# Mutating a nanobody against a DUF4258 domain-containing protein

The target is a bacterial DUF4258 domain-containing protein: MDIKQLQRLYNISDSNIKWAKHCFERMQERDISINDVESCLQTGEIIEDYPDDFPHPSCLIFGYTKKNKILHIVVGSNGDTIFFITAYYPNTDKFEMDLKTRKGR

The starting nanobody, numbered sequentially rather than by an antibody scheme, is: EVQLVESGGGLVQPGGSLRLSCAASGFTFLAIDISWVRQAPGKGLEWIGRIDVFGDTDYNPSLKSLVTISRDNSKNTLYLQMNSLRAEDTATYYCARDAPYSDEAFDIWGQGTTVTVSS

Computed backbone of the complex, before any changes:
Amino acid sequence: MDIKQLQRLYNISDSNIKWAKHCFERMQERDISINDVESCLQTGEIIEDYPDDFPHPSCLIFGYTKKNKILHIVVGSNGDTIFFITAYYPNTDKFEMDLKTRKGR
Amino acid sequence: EVQLVESGGGLVQPGGSLRLSCAASGFTFLAIDISWVRQAPGKGLEWIGRIDVFGDTDYNPSLKSLVTISRDNSKNTLYLQMNSLRAEDTATYYCARDAPYSDEAFDIWGQGTTVTVSS
Repeated sequence: MDIKQLQRLYNISDSNIKWAKHCFERMQERDISINDVESCLQTGEIIEDYPDDFPHPSCLIFGYTKKNKILHIVVGSNGDTIFFITAYYPNTDKFEMDLKTRKGR
Repeated sequence: EVQLVESGGGLVQPGGSLRLSCAASGFTFLAIDISWVRQAPGKGLEWIGRIDVFGDTDYNPSLKSLVTISRDNSKNTLYLQMNSLRAEDTATYYCARDAPYSDEAFDIWGQGTTVTVSS
């Protein structure tokens, strides 16, 4: 996936955006707002790409909330629609100190 | 082909331990939460717990002391460790992917693996 294509889809129309129920549940548990996720997309970069995900390709995006906190979001897309799948605040348990590079498998 | 395949079931004596595996293929294991669910003979489905995309776990409070969920990302495999097993833990154990695109609870299910706790 291409981050600029996702950002363009987001900016064109609200009808191009879907929120998974799962995503809202995780956001509520983690105290993450809609504005935080949207800011992460608009400031973000794709750090992992999942081209073989089902039913749509997905990716992991590293970005910033409006308060400059680092956030990870998982986004799927069929080319026309952005699906917000989940969001979390990363830490160094699973990622290197840059919070972009997944620790060894 | 999209699959979840459970393994590791069998006969175990009361008080024993067992580790179940769930191998995922055809989708990205890291992109969504996955749960363990069981069904005892003649009973409804009972949710055991889930592991999220970051690796944090959440458990059914009634089972929390007996089970541990973990994963190995390099093998696309989820594990369920069960300890101090009793006859009431006899069930078919399933892994199931949380549905990322619908309001359903789960959209991909495994075939299940059967655990029998009997002396």

All structures and binding effects described here come from computation, not from measurement.

1. Within the binder, changing Thr28 to Lys in CDR1 and Asp103 to Trp in CDR3 greatly decreases predicted affinity. In the starting design, Thr28 rests against the target's Tyr50 and Asp53, with a backbone hydrogen bond to the latter, while Asp103 grazes the target's Lys21. The variant cannot be placed reliably on the target, so neither mutation can be singled out. The start remains the working design.

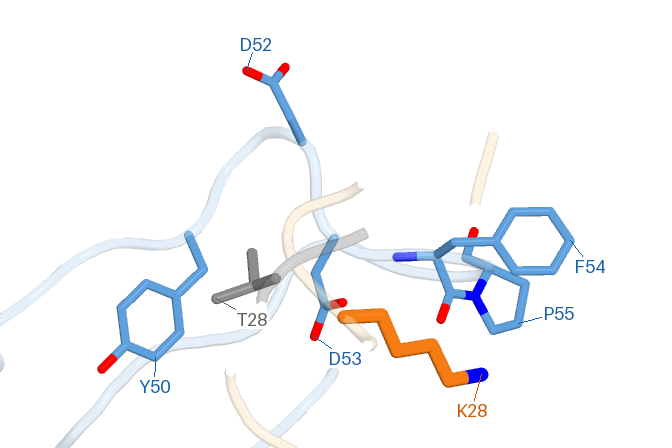
Thr28 to Lys, overlaid on the earlier pose near target Tyr50 and Asp53, with the old side chain gray, the new one orange and target residues blue. These views use one predicted model apiece and draw its polar contacts as dashes; the text counts only contacts that most of the models share.

2. With Val53 to Leu in CDR2 and Asp103 to Asn in place, predicted binding is weaker than for the working design. Val53 touches the target's Thr86 and Tyr88, whereas leucine keeps only Tyr88, and the binder's neighbouring Phe54 loses contact with target Asn91. Asn103 skims target Lys21 much as aspartate does. The longer leucine may fit less well, although the lost charge could also matter.

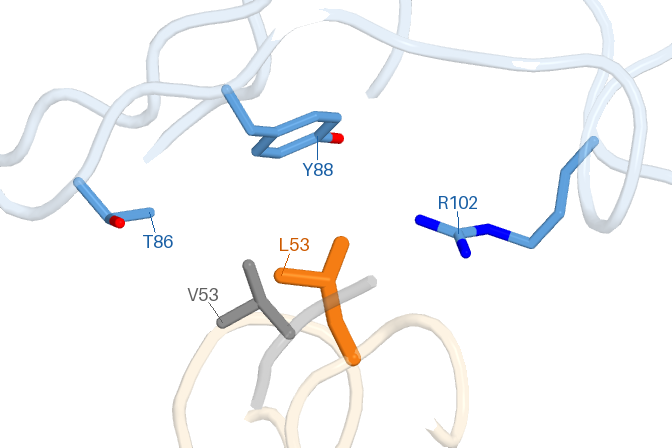
Val53 to Leu, beside target Thr86, Tyr88 and Arg102.

3. The Asp52 to Glu variant, set against the working design, is predicted to be a stronger binder. This CDR2 residue keeps its salt bridge to the target's Arg30, though it now approaches the like-charged target Glu29. One extra methylene may let the salt bridge adopt a better geometry, but the contacts alone do not explain the gain. Glu52 is carried forward.

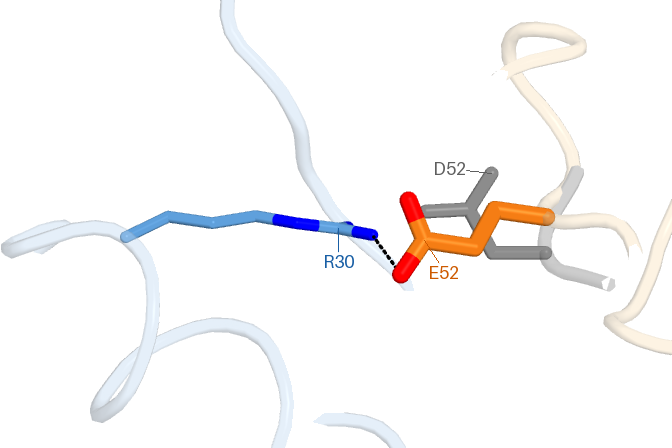
Asp52 to Glu, beside target Arg30.

4. Changing Ile32 to Tyr in CDR1 sharply lowers the binder's computed affinity. Isoleucine lies against the target's His22, and with tyrosine there is no dependable model of the complex. The larger ring may be hard to accommodate with the rest of the binder as it stands. The working design keeps Ile32.

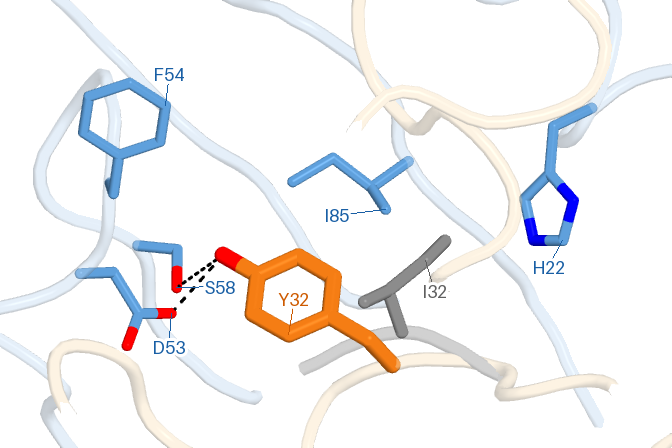
Ile32 to Tyr, among target His22, Asp53 and Ile85.

5. With Ile32 to Tyr and the CDR2 mutation Phe54 to Ile together, modelled binding is stronger than for the working design. Tyr32 hydrogen-bonds to the target's Asp53 and presses against it and Ile85. Ile54 retains target Tyr88 but gives up phenylalanine's contacts with Pro90, Asn91, Lys94 and Phe95. Elsewhere in the binder, Asp33 gains a hydrogen bond to target His22, and Glu52 a salt bridge to target Arg26. Since Tyr32 alone does poorly, the smaller residue at 54 may let the binder settle into a position that suits the tyrosine. Both mutations are carried forward.

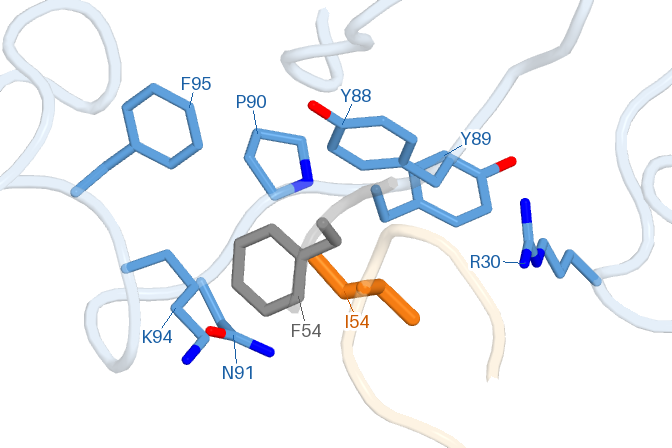
Phe54 to Ile, with target Arg30, Tyr88, Pro90 and Phe95.

6. The variant with Ala31 to Phe in CDR1 and Asp103 to Glu is predicted to bind about as well as the working design. Alanine hardly reaches the target, whereas phenylalanine meets its Tyr50, Ser58, Cys59, Leu60 and Val74. However, Glu103 loses the hydrogen bond that Asp103 now makes to the backbone of target Lys21, and the binder's Asp33 lets go of target His22. Gains and losses may cancel, and neither mutation is kept.

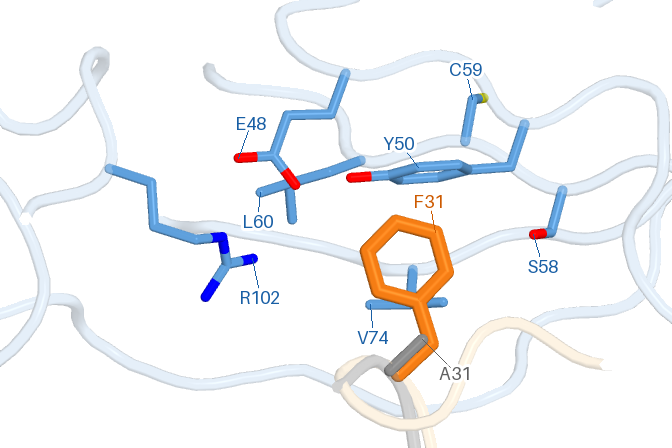
Ala31 to Phe, among target Tyr50, Ser58, Leu60 and Val74.

7. Within CDR3, the Asp98 to Asn mutation greatly decreases predicted affinity. Asp98 only brushes the target's His22 in the working design, yet the variant has no trustworthy bound arrangement. So light a contact does not explain the loss. Because asparagine is similar in size, the charge or hydrogen-bonding pattern of aspartate probably matters, perhaps for the shape of the loop.

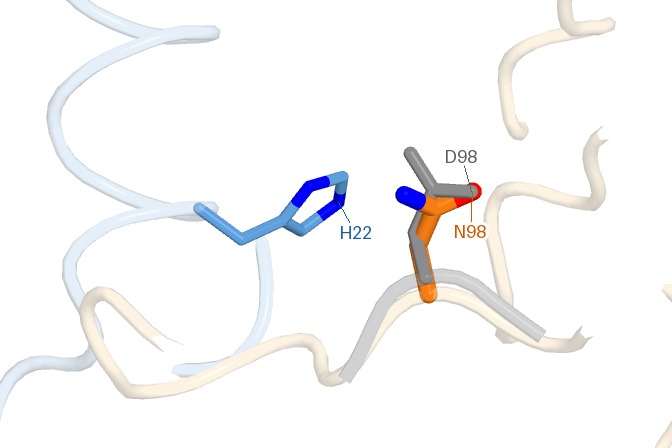
Asp98 to Asn, overlaid on the earlier pose beside target His22.

8. With Gly26 to Asp in CDR1 and Asp103 to Asn, computed binding is far weaker than for the working design. Position 26 stays at the fringe of the target's Asp52 and Phe54, but now brings a negative charge near that aspartate. Asn103 loses the hydrogen bond to the target's Lys21 backbone, and the binder's Ile108 loses contact with target Phe54. Either repulsion or the lost contacts could be responsible.

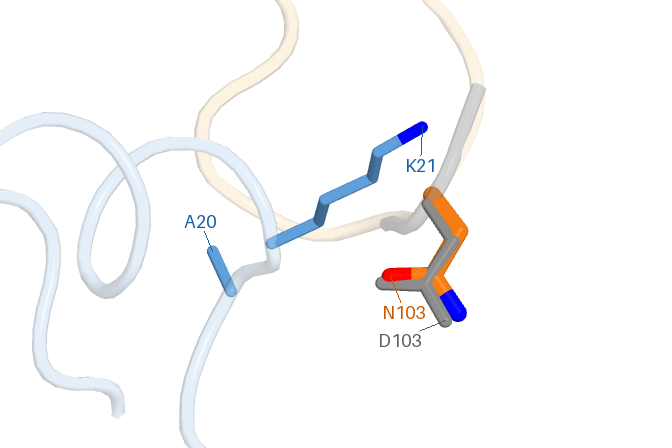
Asp103 to Asn, beside target Ala20 and Lys21.

9. The variant combining Thr28 to Leu and Tyr32 to His is expected to be a much weaker binder than the working design. Leu28 preserves threonine's contacts. His32 still hydrogen-bonds to the target's Asp53 but no longer reaches its Ile85, and the bond from binder Asp33 to target His22 disappears. This suggests that tyrosine's nonpolar contact counts alongside its hydrogen bond, although leucine may share the blame.

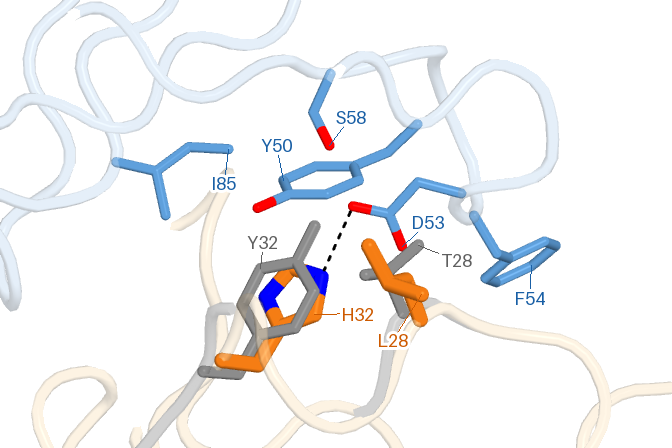
Tyr32 to His and Thr28 to Leu, with target Tyr50, Asp53 and Ile85.

10. Changing Asp33 to Tyr in CDR1 and Tyr101 to Phe in CDR3 severely reduces modelled affinity. The first mutation removes the carboxylate that pairs with the target's Arg26 and hydrogen-bonds to its His22. The second takes the hydroxyl from a ring nestled among target Pro55, His56, Gly76, Phe83 and Ile85. Replacing the acid is chemically more drastic, but no reliable complex emerges and the two effects cannot be separated.

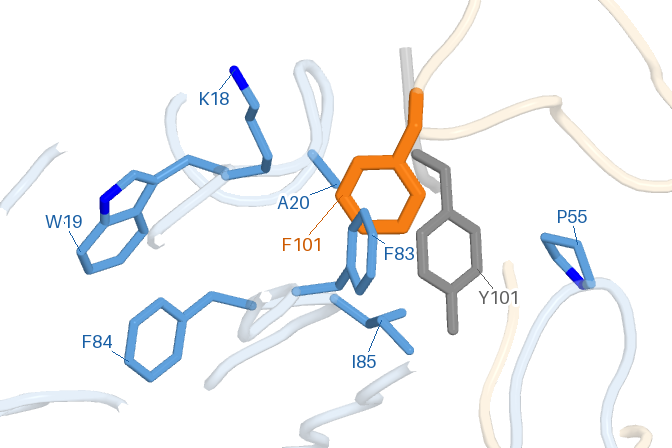
Tyr101 to Phe, near target Pro55, Phe83 and Ile85.

11. With Pro100 to Glu and Ser102 to Glu in CDR3, predicted binding is far weaker than for the working design. Pro100 sits on the target's Ile85, while Ser102 lightly touches its Ala20 and Lys21. The variant's placement is uncertain. Plausibly, losing proline loosens the loop, and the new carboxylates are costly to strip of water beside a nonpolar surface.

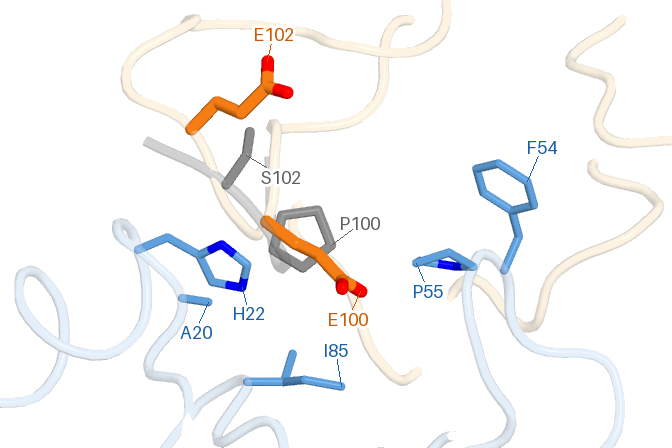
Pro100 to Glu and Ser102 to Glu, near target Ala20, His22 and Ile85.

12. The Tyr101 to Leu and Asp103 to Tyr variant, set against the working design, is computed to be a far weaker binder, with no well-defined position on the target. Leucine is hydrophobic but lacks the broad ring that spans the target's patch around Pro55 and Phe83. Tyrosine at 103 replaces the small acid that bonds to target Lys21. Either loss could unseat CDR3.

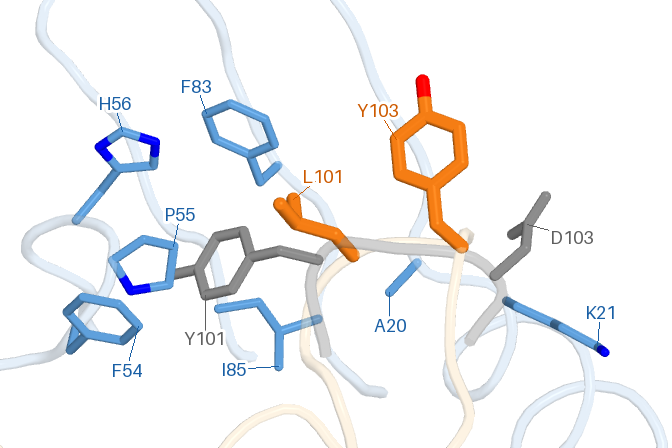
Tyr101 to Leu and Asp103 to Tyr, with target Lys21, Pro55 and Phe83.

13. Within the binder, Tyr32 to Arg together with Arg50 to Tyr in CDR2 greatly decreases expected affinity. Removing Arg50 should in principle ease repulsion from the target's nearby Arg26. However, arginine at 32 puts a flexible, charged chain where a ring meets the target's Asp53 and Ile85, which may outweigh any relief. The modelled complex is too uncertain to confirm this.

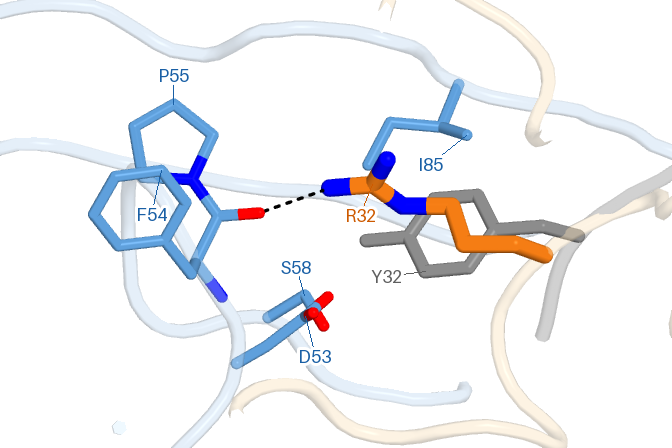
Tyr32 to Arg, near target Asp53, Ser58 and Ile85.

14. With Asp33 to Tyr and Tyr101 to Thr in place, modelled binding is much weaker than for the working design, and no convincing complex forms. As in design 10, the acid facing target Arg26 is gone, and threonine is probably too short to cover the surface that Tyr101 occupies. Both designs share Tyr33, but neither tests it alone.

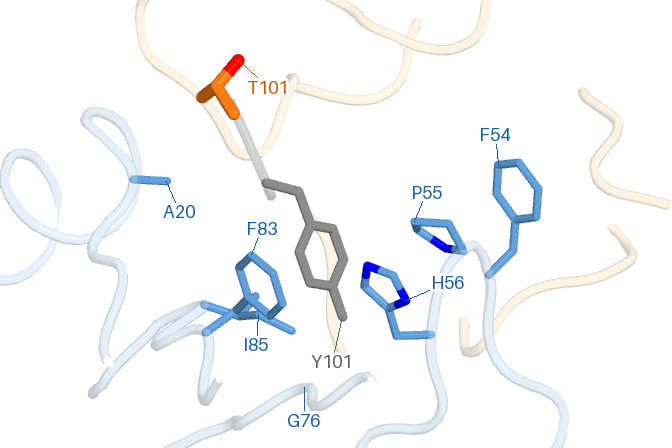
Tyr101 to Thr, overlaid on the earlier pose among target Pro55, His56, Phe83 and Ile85.

15. The variant with Tyr101 to Phe and Asp103 to Val is predicted to bind far more weakly than the working design. Phenylalanine preserves the ring but not the hydroxyl, and valine's side chain cannot hydrogen-bond to the target's Lys21 backbone. The binding mode is unresolved even with Asp33 intact, which suggests that at least one of these two polar groups matters.

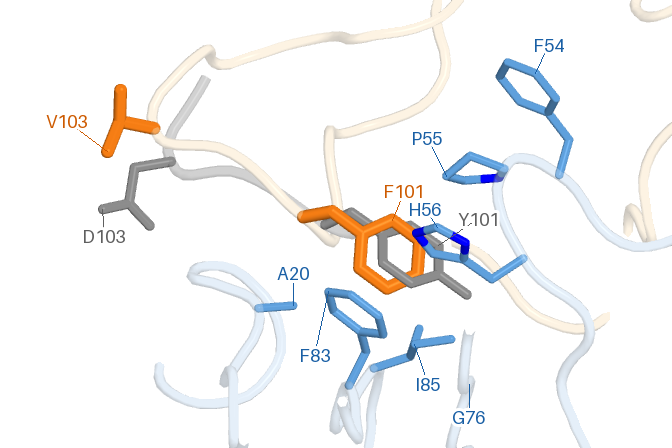
Tyr101 to Phe and Asp103 to Val, with target Ala20, Pro55 and Phe83.

16. Changing Ala31 to Phe and Arg50 to Gln leaves the binder's predicted affinity essentially unaltered. Phe31 again reaches the target patch around Tyr50 and Val74, and glutamine removes a positive charge near target Arg26. As in design 6, though, binder Leu30 loses target Tyr50 and binder Asp33 loses target His22. The shared ring may simply trade one set of contacts for another. Neither mutation is kept.

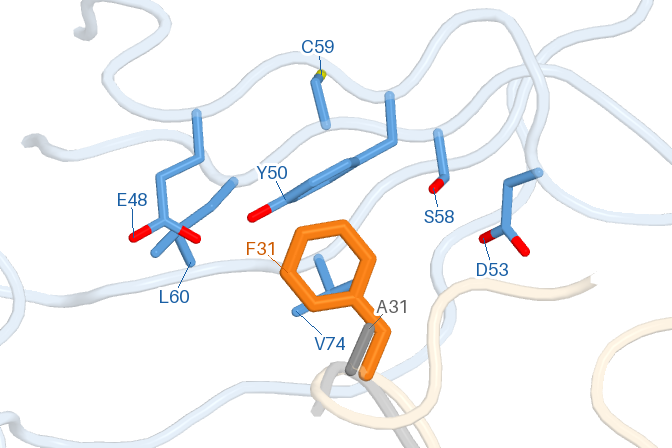
Ala31 to Phe, with target Tyr50, Cys59, Leu60 and Val74.

17. With Ala31 to Leu and Glu52 to Asp, computed binding is stronger than for the working design. Leu31 fits against the target's Tyr50 and Val74, while Asp52 keeps the salt bridge to target Arg30 and loses the one to Arg26. Binder Asp33 again parts from target His22, but new hydrogen bonds join the binder's Ala105 to His22 and its Thr28 to target Asp53. Since design 3 favors glutamate at 52, leucine seems the likelier source of the gain, though the surroundings have changed and neither mutation is isolated here. Both are kept.

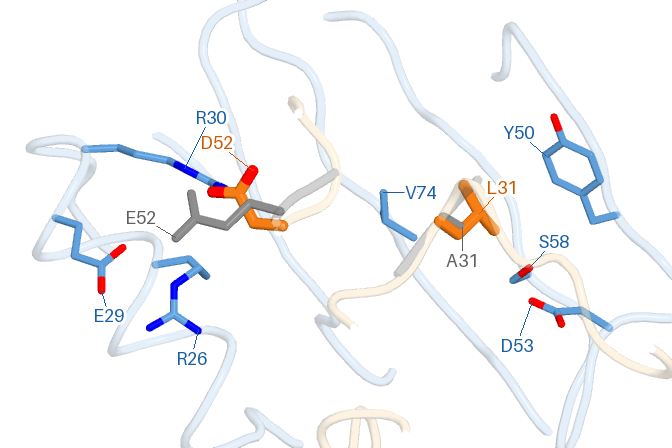
Ala31 to Leu and Glu52 to Asp, with target Arg26, Arg30, Tyr50 and Val74.

Design 17 is the best overall and is predicted to bind far more strongly than the start. Its net mutations are Ala31 to Leu, Ile32 to Tyr and Phe54 to Ile, and its interface is modelled with confidence.

Its sequence is: EVQLVESGGGLVQPGGSLRLSCAASGFTFLLYDISWVRQAPGKGLEWIGRIDVIGDTDYNPSLKSLVTISRDNSKNTLYLQMNSLRAEDTATYYCARDAPYSDEAFDIWGQGTTVTVSS

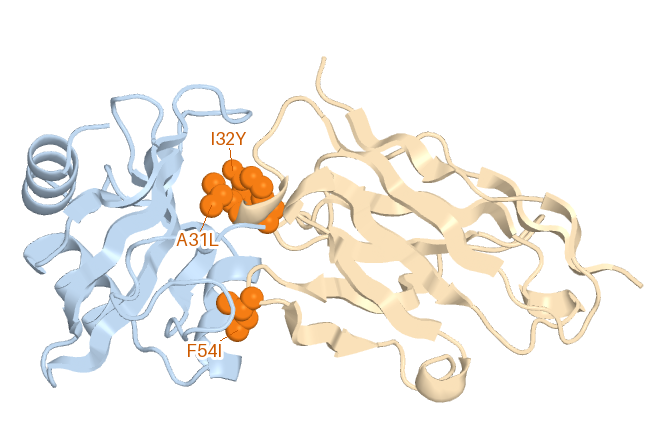
The final complex, with the target pale blue, the binder pale orange and the side chains that differ from the start as orange spheres.

The predictions favor a binder that covers the target's nonpolar strand residues with well-sized side chains. In CDR1, that means leucine at 31 against target Tyr50 and Val74, and tyrosine at 32 against Ile85, with both Tyr32 and Thr28 hydrogen-bonding to target Asp53. Tyr32 is favored with isoleucine at binder position 54 but not with phenylalanine. Ile54 and Val53 cover target Tyr88, while in CDR3, Pro100 meets target Ile85 and Tyr101 spans the patch around Pro55 and Phe83.

They also favor acids at binder positions 33 and 52, facing the target's helical Arg26 and Arg30, and aspartates at 98 and 103, beside its His22 and Lys21. The clearest mutation to avoid is Asp98 to Asn. On the less direct evidence of paired mutations, the predictions also discourage replacing Thr28, Asp33, Pro100 or Tyr101, removing the charge at 103, adding acids at 26 or 102, and putting histidine or arginine at 32. Extra contact is not enough in itself: phenylalanine at 31 touches more of the target than leucine does, yet neither design carrying it improves predicted binding.